The starting design was a 123-residue nanobody directed at a CRP-like cAMP-binding protein from Arcticibacter. It sat with its CDR2 loop and neighbouring framework against a helical face of the target, while CDR3 reached across to adjoining strands and loops. Nothing here was measured: structures and outcomes alike are predictions.

Target sequence: MRNHPLIQKLSEFGNLSDEVIAQILDALKLIELPKEKVVLREGFTNRNIYFLETGIVRRYNISQVGHQKTTGFIPNCTFFTDLDSFERRKASNSTFNTETSCVIYSLDYFKLKALLDANSSLRELVTIVKEHYSRRYIQTKDFLATEPIEKRVKMLVDELPMVMDTCRKRDIVSYLRTNSQTYNFTLKNLLQSGKK

Starting nanobody: QVQLQESGGGLVQAGDSLRLSCAASGRTSSIDAMGWFRQAPGKEREFVAASFGGIIMRDSVKGRFTISRNNAKNTVYLQMNSLKPEDTAVYYCVALTDTDYVDIDYYADKLYWGQGTQVTVSS

A model of the two together, with the target as the first chain:
Amino acid sequence: MRNHPLIQKLSEFGNLSDEVIAQILDALKLIELPKEKVVLREGFTNRNIYFLETGIVRRYNISQVGHQKTTGFIPNCTFFTDLDSFERRKASNSTFNTETSCVIYSLDYFKLKALLDANSSLRELVTIVKEHYSRRYIQTKDFLATEPIEKRVKMLVDELPMVMDTCRKRDIVSYLRTNSQTYNFTLKNLLQSGKK
Amino acid sequence: QVQLQESGGGLVQAGDSLRLSCAASGRTSSIDAMGWFRQAPGKEREFVAASFGGIIMRDSVKGRFTISRNNAKNTVYLQMNSLKPEDTAVYYCVALTDTDYVDIDYYADKLYWGQGTQVTVSS
């Protein structure tokens, strides 16, 4: 029960009673997806919070000229959703796609609302979790917009090495807001000088 | 695709009990969860109780209300004891259906509502 990866992640943000943990686990649905499957599609209302146990999920949206713009990579043991779509019942601005085989837990809006209305401790904890992920999203977005390419590539190497090994280069360079030539040169220099 | 039929509402005195029932028909094999919401005049609809594996109860009704479910009959019950005037509301049955993962664009309208049954508790 407490060994469940989702519960371990939540426990980083606060304590949960055994009763609440059992209720959360009863509410989850396990979804096993192959590579290249859309979990949440831009333009559709999102009714789920997701937790990625295993795999890589890529978040992207479509530019005015029809190109995919990668806005995030979601690694193991990470919650993900389009939170604005989920909470405001609006069409999602983003598509979430599996880049590998994935093991995902989903939690429906209705079930989450029931859990929150029944458990004030969970309501407080979920507020903390939402603030954490929102702050990290904004911080990463600002970092990618303002820092030199050397720091952006170093962040990828340090924090998302599984992405480098698995995901398509065009999506990586989209995420880093660069091009293939600059990315290759920067990465080569970083690996040579750092011996990492 | 799922239809819900509620029964058991009515006018009672404070301290009385009522038992609400909600039977589901239609594509019932896809039902994942069933429960109850209520809406008092001039207020927003609020969660009361749900069953989706275990049981979840709104704190303000714990100890007075009990939810139970007969999966074979696709029926959920709300036993309401020690009723108070503040319990006066229209009580809605709800059912949540499973996502058919083969069709990921099928996320809309997974939540089905009954027409509601009035519960009135006089002092």

Residues are numbered sequentially along each chain, not by an antibody scheme, and every substitution is in the binder. The binder's Phe37, Val94, Leu96 and Leu111 gathered around the target's Phe110, while its Phe47, Phe52 and Ile56 covered a patch including target Ala27, Ala114 and Leu115. Binder aspartates paired with the target's Lys29, Arg41 and Lys111. This was the initial working design, against which substitutions were judged until another replaced it.

The first round combined F52N and I56K in CDR2. Phe52 had rested against target Ala27, Lys111 and Ala114, and Ile56 against Gln23 and Leu115. The pair was predicted to weaken the interaction greatly. The variant could not be placed reliably, plausibly because polar groups had replaced hydrophobic cover on a largely nonpolar patch.

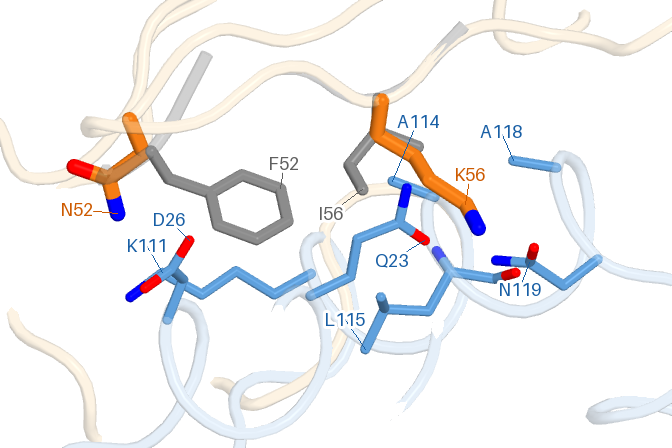
F52N and I56K overlaid on the earlier pose near target Lys111, Ala114 and Leu115, with old side chains gray, new ones orange and target residues blue. These views use one predicted model apiece and draw its polar contacts as dashes; the description keeps to bonds found in a majority of the models.

Round two tried F52Y, G53R and G54W. Beside Phe52, Gly53 had grazed target Asp26, and the Gly54 backbone had hydrogen-bonded to it. With these in place, the modelled target was engaged far worse than by the working design. No dependable pose emerged; the loop may have lacked room for two bulky replacements of glycine.

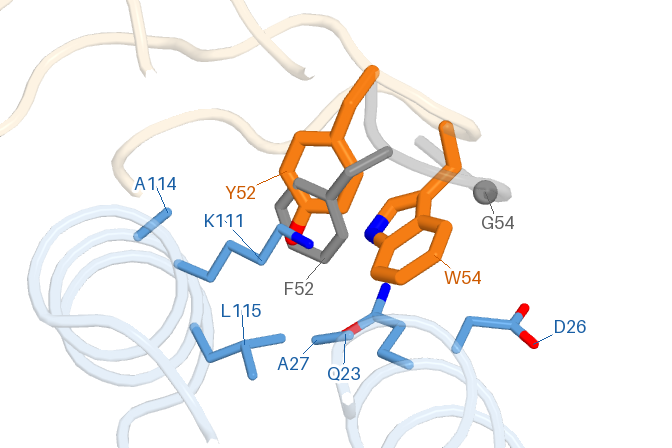
F52Y and G54W near target Asp26, Ala27 and Lys111.

Round three joined A33E in CDR1 to I56N and M57I. Ala33 had brushed target Phe110 and Lys111, Ile56 had met Gln23 and Leu115, and Met57 had skimmed Ala118. Relative to the working design, the set sharply weakened the predicted association. The pose became uncertain, perhaps from a charge beside Phe110 or lost hydrophobic contact at binder position 56.

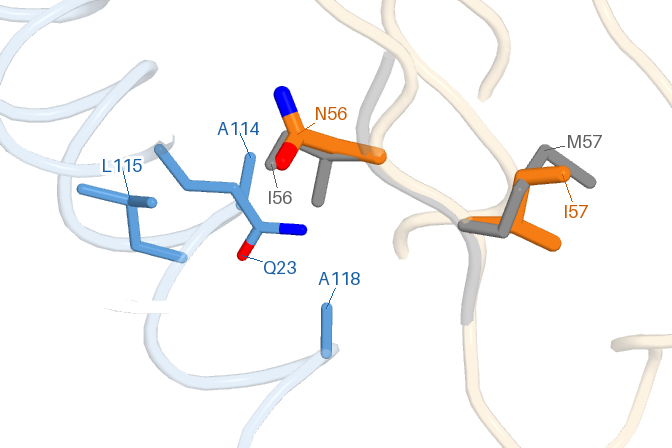
I56N and M57I overlaid on the earlier pose near target Leu115 and Ala118.

Round four paired M57I with D59E, both at CDR2 residues that had only grazed target Ala118. Together they strengthened the predicted interaction and were carried forward. Ile57 remained peripheral, but Glu59 hydrogen-bonded to target Ser120, including its backbone. Glutamate's longer reach may have helped, although neither substitution was tested alone.

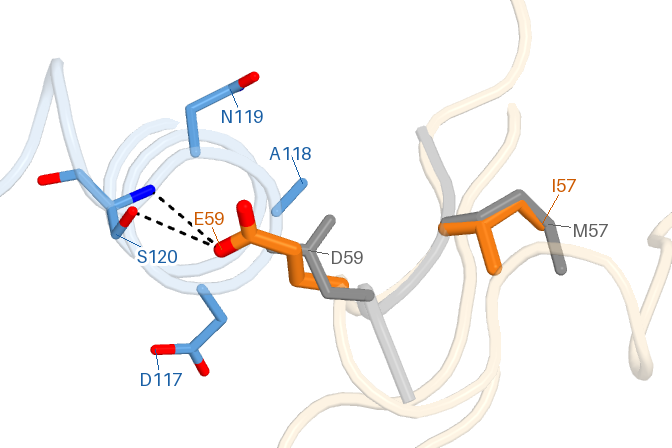
D59E and M57I near target Ala118 and Ser120.

Round five brought I55R, E59D and K110A. Ile55 had lightly touched target Gln23, Glu59 had bonded to Ser120, and the binder's Lys110 had no steady partner. The modelled target was engaged about as well as before, and the working design stood. Arg55 and Ala110 made only glancing contacts. Asp59 gave up Ser120 but met target Ala118 and formed a backbone hydrogen bond with Asp117, which may have compensated.

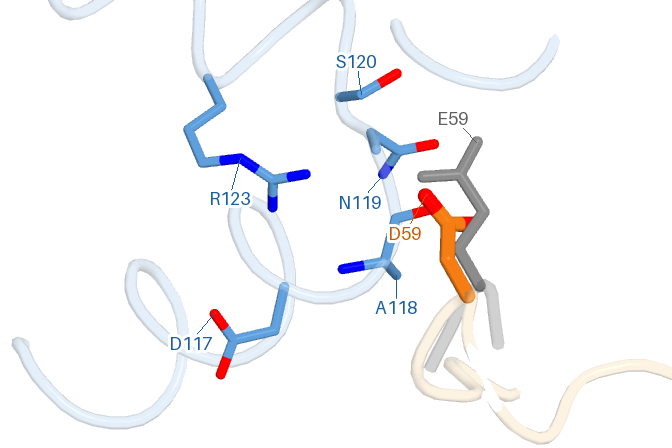
E59D near target Asp117, Ala118 and Ser120.

Round six combined I56F, T99S and K110E. Ile56 had lain against target Gln23, Ala114 and Leu115, while Thr99 and Lys110 in CDR3 had no lasting contacts. The set strengthened the computed association and entered the working design. Phe56 extended the coverage to target Ala118, Ser99 made a backbone hydrogen bond to Lys29, and Glu110 remained free. Elsewhere, binder Asp32 lost its salt bridge to target Lys29, and Gly54 its bond to Asp26. The broad ring plausibly suited the nonpolar helix face, but its share of the gain was not isolated.

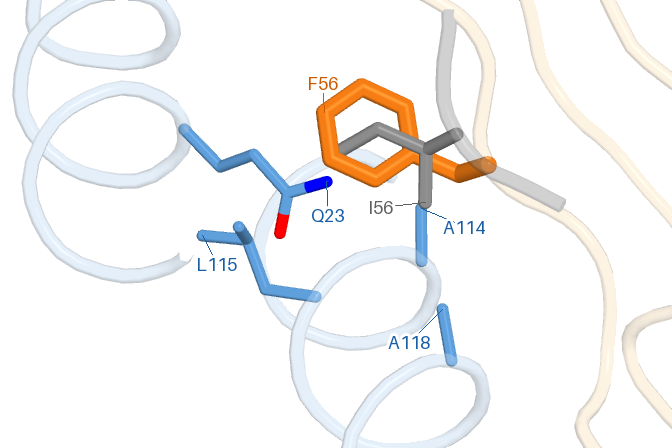
I56F near target Gln23, Ala114, Leu115 and Ala118.

Round seven tested D105A, at the CDR3 aspartate that paired with target Arg41. It was predicted to leave the interaction essentially alone and was not kept. Ala105 settled against target Val38, Leu40 and Arg41, with a backbone hydrogen bond to Val39. These contacts apparently offset the lost salt bridge.

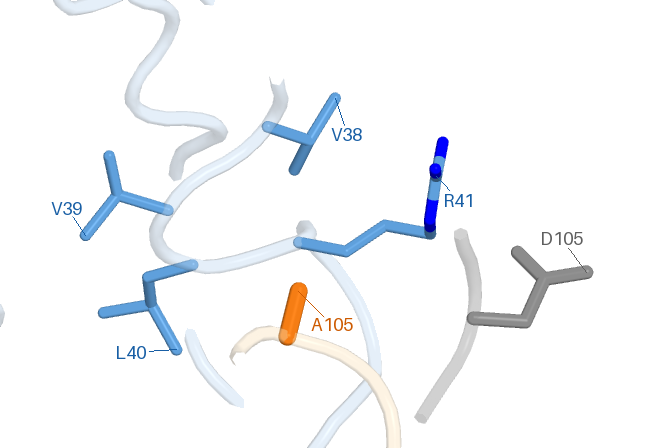
D105A near target Val38, Val39, Leu40 and Arg41, with the old binder overlaid on the new pose.

Round eight coupled F52Y with G53K, at the ring over target Ala27, Lys111 and Ala114 and the glycine skirting Asp26. With both in place, predicted engagement was worse than in the working design. Lys53 leaned on Asp26 without forming a salt bridge, Tyr52 lost Ala114, and binder Phe56 lost target Leu115. The loop seemed to cover the hydrophobic patch less well.

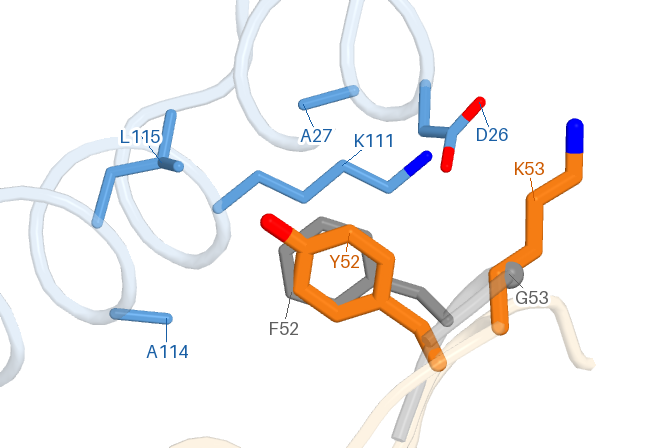
F52Y and G53K near target Asp26, Ala27 and Ala114.

Round nine comprised I57E, E59A and L96V. Ile57 had grazed target Asp117 and Ala118, Glu59 had contacted Asp117 through Ser120, and Leu96 in CDR3 had touched Asp108 and Lys111. The set greatly weakened the modelled association. The pose shifted, Ala59 retained only a faint contact with Asp117, and Val96 exchanged Lys111 for Phe110. Lost hydrogen bonds and an acidic Glu57 near target Asp117 could both have contributed.

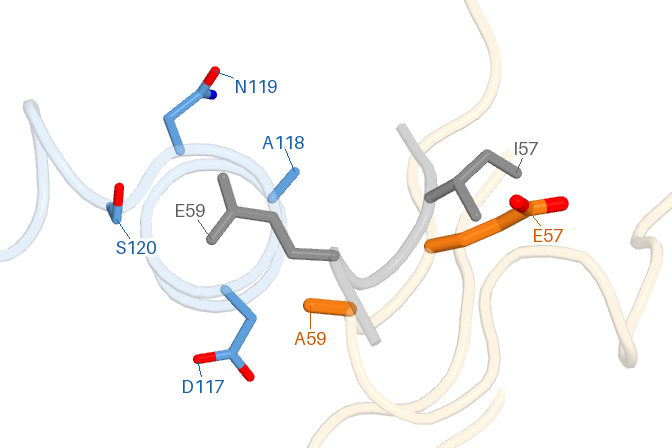
E59A and I57E near target Asp117 through Ser120.

Round ten tried F52W alone, enlarging the ring over target Ala27, Lys111 and Ala114. The predicted interaction was about unchanged, and Phe52 stayed. Tryptophan kept the same partners, suggesting that the site tolerated a larger aromatic group without rewarding it.

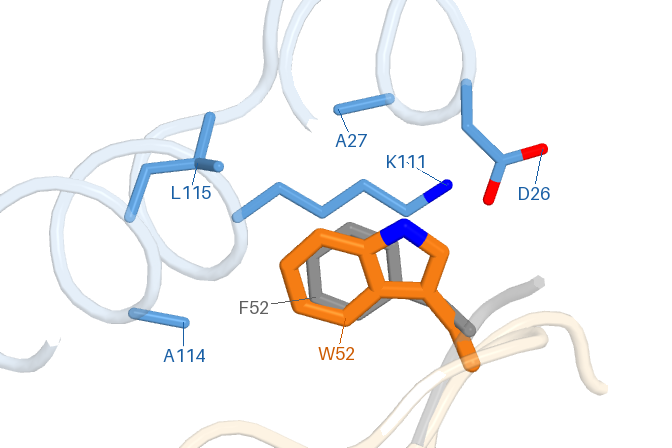
F52W near target Ala27, Lys111 and Ala114.

Round eleven isolated L96V, shortening the side chain that lay against target Asp108 and Lys111. With valine in place, the modelled target was engaged worse than by the working design. Val96 touched Phe110 but lost both former partners, probably because it lacked leucine's reach.

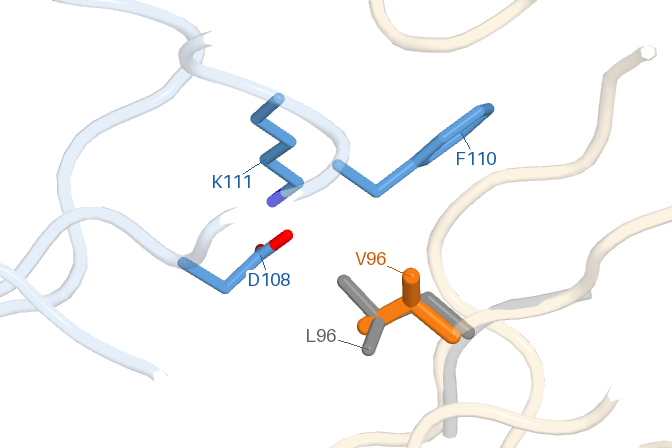
L96V near target Asp108, Phe110 and Lys111.

Round twelve combined M34Y, A50L and D109K. Met34 had grazed target Phe110, and Ala50 had sat against it. The binder's Asp109 had paired with target Lys29 while lying near the like-charged Asp108. The set severely weakened the predicted association. No reliable pose was found; crowding around Phe110 and a positive charge facing Lys29 were both possible causes.

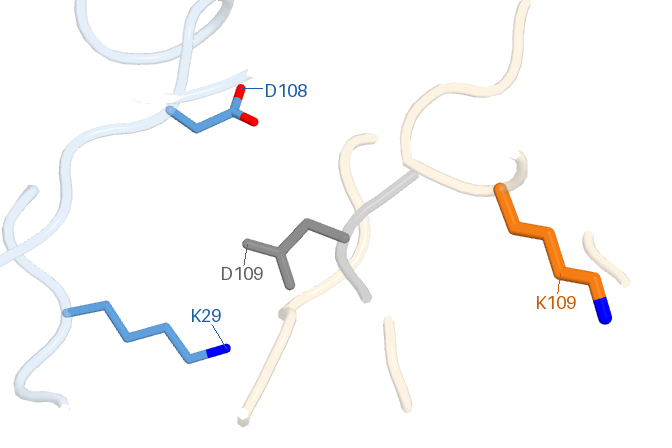
D109K overlaid on the earlier pose near target Lys29 and Asp108.

Round thirteen introduced D32N, F52Y and F56Y. Asp32 in CDR1 had formed a salt bridge with target Lys111, and the two phenylalanines had covered the patch around Ala114. The substitutions were predicted to weaken the interaction. Asn32 kept a hydrogen bond to Lys111, Tyr52 exchanged Ala114 for Asp26, and Tyr56 bonded to Asp26 while leaving Leu115 and Ala118. The new polar contacts apparently did not repay the lost charge pairing and hydrophobic cover.

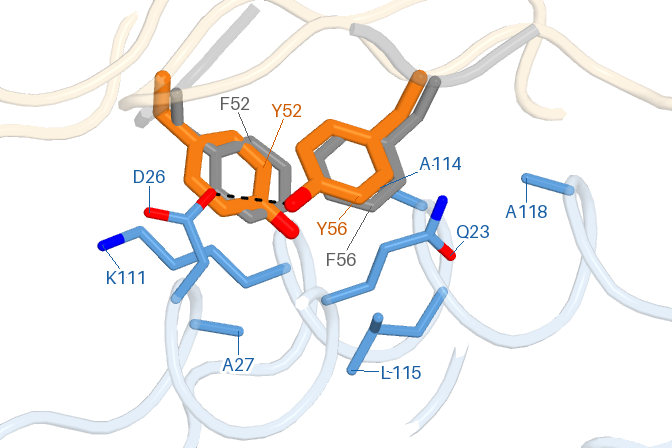
F56Y and F52Y near target Asp26, Ala114, Leu115 and Ala118.

Round fourteen tested G53E, at the glycine bordering target Asp26. With glutamate there, computed engagement was far worse than in the working design. The variant had no trustworthy pose, consistent with repulsion between neighbouring carboxylates.

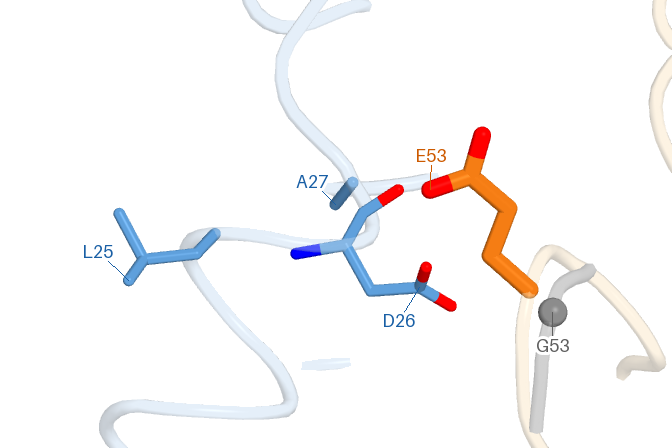
G53E overlaid on the earlier pose near target Asp26.

Round fifteen tried D103G, at a CDR3 residue with no steady target contact. Relative to the working design, it strengthened the predicted association and was adopted. Gly103 also had no steady partner, although binder Leu111 gained contact with target Arg47. The contacts did not clearly explain the gain; glycine may have let the loop settle more easily.

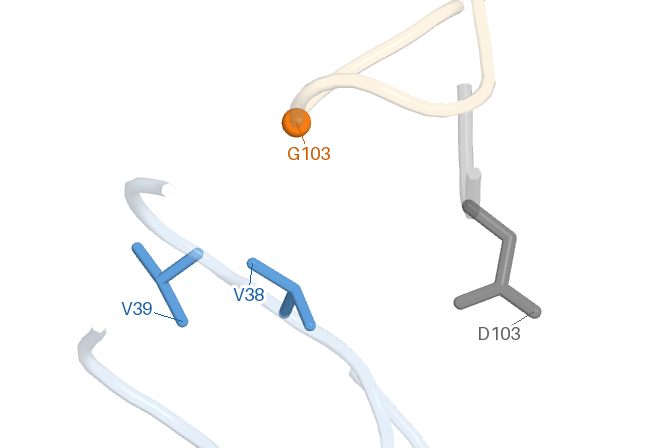
D103G near target Val38 and Val39, with the old binder overlaid on the new pose.

Round sixteen paired G53N with S99Q. Gly53 had skirted target Asp26, and the Ser99 backbone had bonded to Lys29. The pair left the predicted interaction about the same and was not retained. Both contacts persisted, while binder Tyr101 gained target Leu33 and Val38 and binder Leu111 lost Arg47. A modest, neutral side chain thus seemed tolerable at position 53, and the backbone bond at 99 did not require serine.

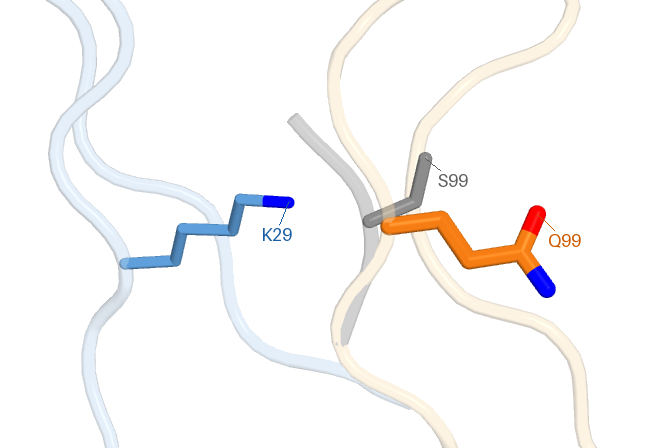
S99Q near target Lys29.

Round seventeen tested F52Q, replacing the ring against target Ala27, Lys111 and Ala114 with an amide. The modelled target was engaged far worse than by the working design. No convincing pose remained, suggesting that a flexible polar side chain could not stand in for the aromatic surface.

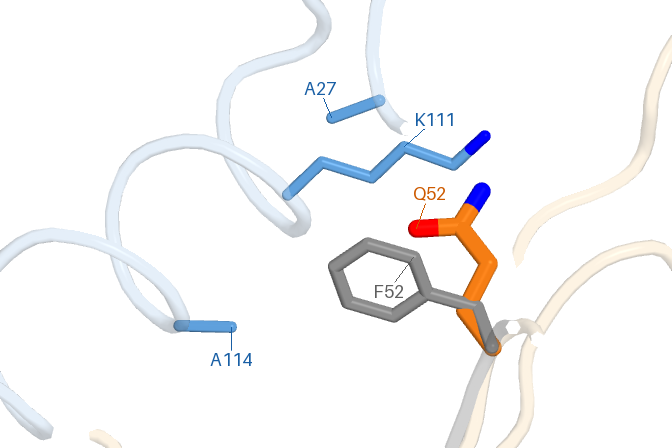
F52Q overlaid on the earlier pose near target Ala27, Lys111 and Ala114.

Round eighteen combined F52Y, L96I and D109F. Phe52 had covered target Ala27, Lys111 and Ala114, Leu96 had met Asp108 and Lys111, and binder Asp109 had bonded to Lys29 and Arg47. The set greatly weakened the predicted association. Ile96 kept its partners and added Phe110, but Tyr52 lost Ala114, and Phe109 lay against Lys29 and Asn48 without the former bonds. Binder Leu111 also left target Arg47 and Phe110. Losing the salt bridge probably contributed, though it was not tested separately.

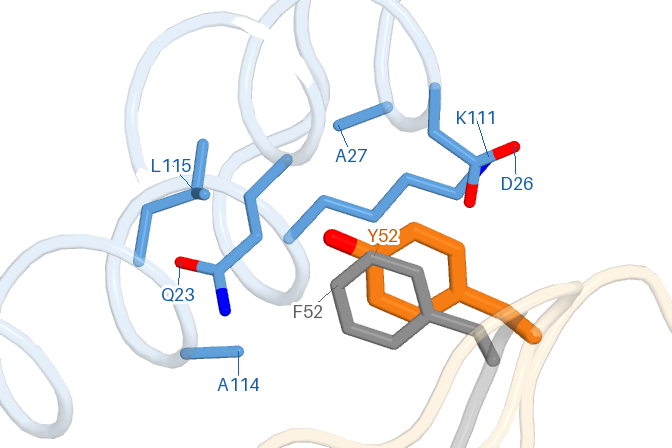
F52Y near target Ala27, Lys111 and Ala114.

The best design overall was that of round fifteen, carrying I56F, M57I, D59E, T99S, D103G and K110E. It had a confidently modelled interface and was predicted to bind far better than the start.

Final nanobody: QVQLQESGGGLVQAGDSLRLSCAASGRTSSIDAMGWFRQAPGKEREFVAASFGGIFIRESVKGRFTISRNNAKNTVYLQMNSLKPEDTAVYYCVALTDSDYVGIDYYADELYWGQGTQVTVSS

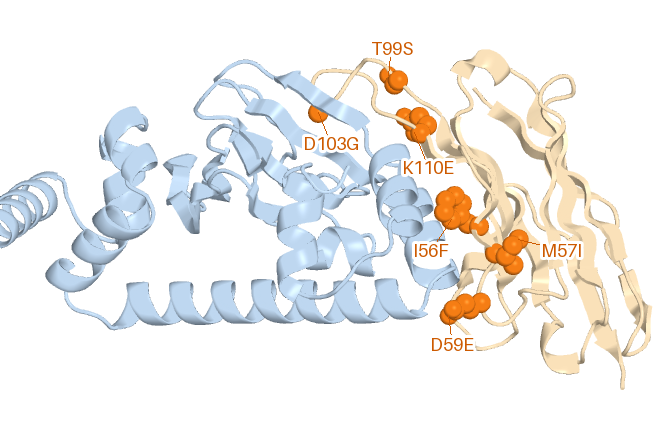
The final complex, with the target pale blue, the binder pale orange and side chains that differ from the start shown as orange spheres.

The predictions favored a hydrophobic centre. Binder Ala33, Phe37, Phe47, Ala50, Val94 and Leu111 surrounded target Phe110, while Phe52 and Phe56 covered Ala27, Ala114, Leu115 and Ala118. Position 52 did best with phenylalanine or tryptophan, and position 96 preferred leucine to the shorter valine.

At the rim, the favored design offered binder Asp32 to target Lys111, Asp98 and Asp109 to Lys29, Arg58 to Asp117, and Glu59 to Ser120. Aspartate could apparently serve at 59, the salt bridge from binder Asp105 was replaceable, and glycine was preferred to aspartate at 103.

The predictions argued most directly against glutamine at binder position 52, glutamate at 53 and valine at 96. Tyrosine at 52, polar residues at 56, added bulk near target Phe110 and loss of binder Asp109 also accompanied poorer predicted binding, but only in combination with other substitutions.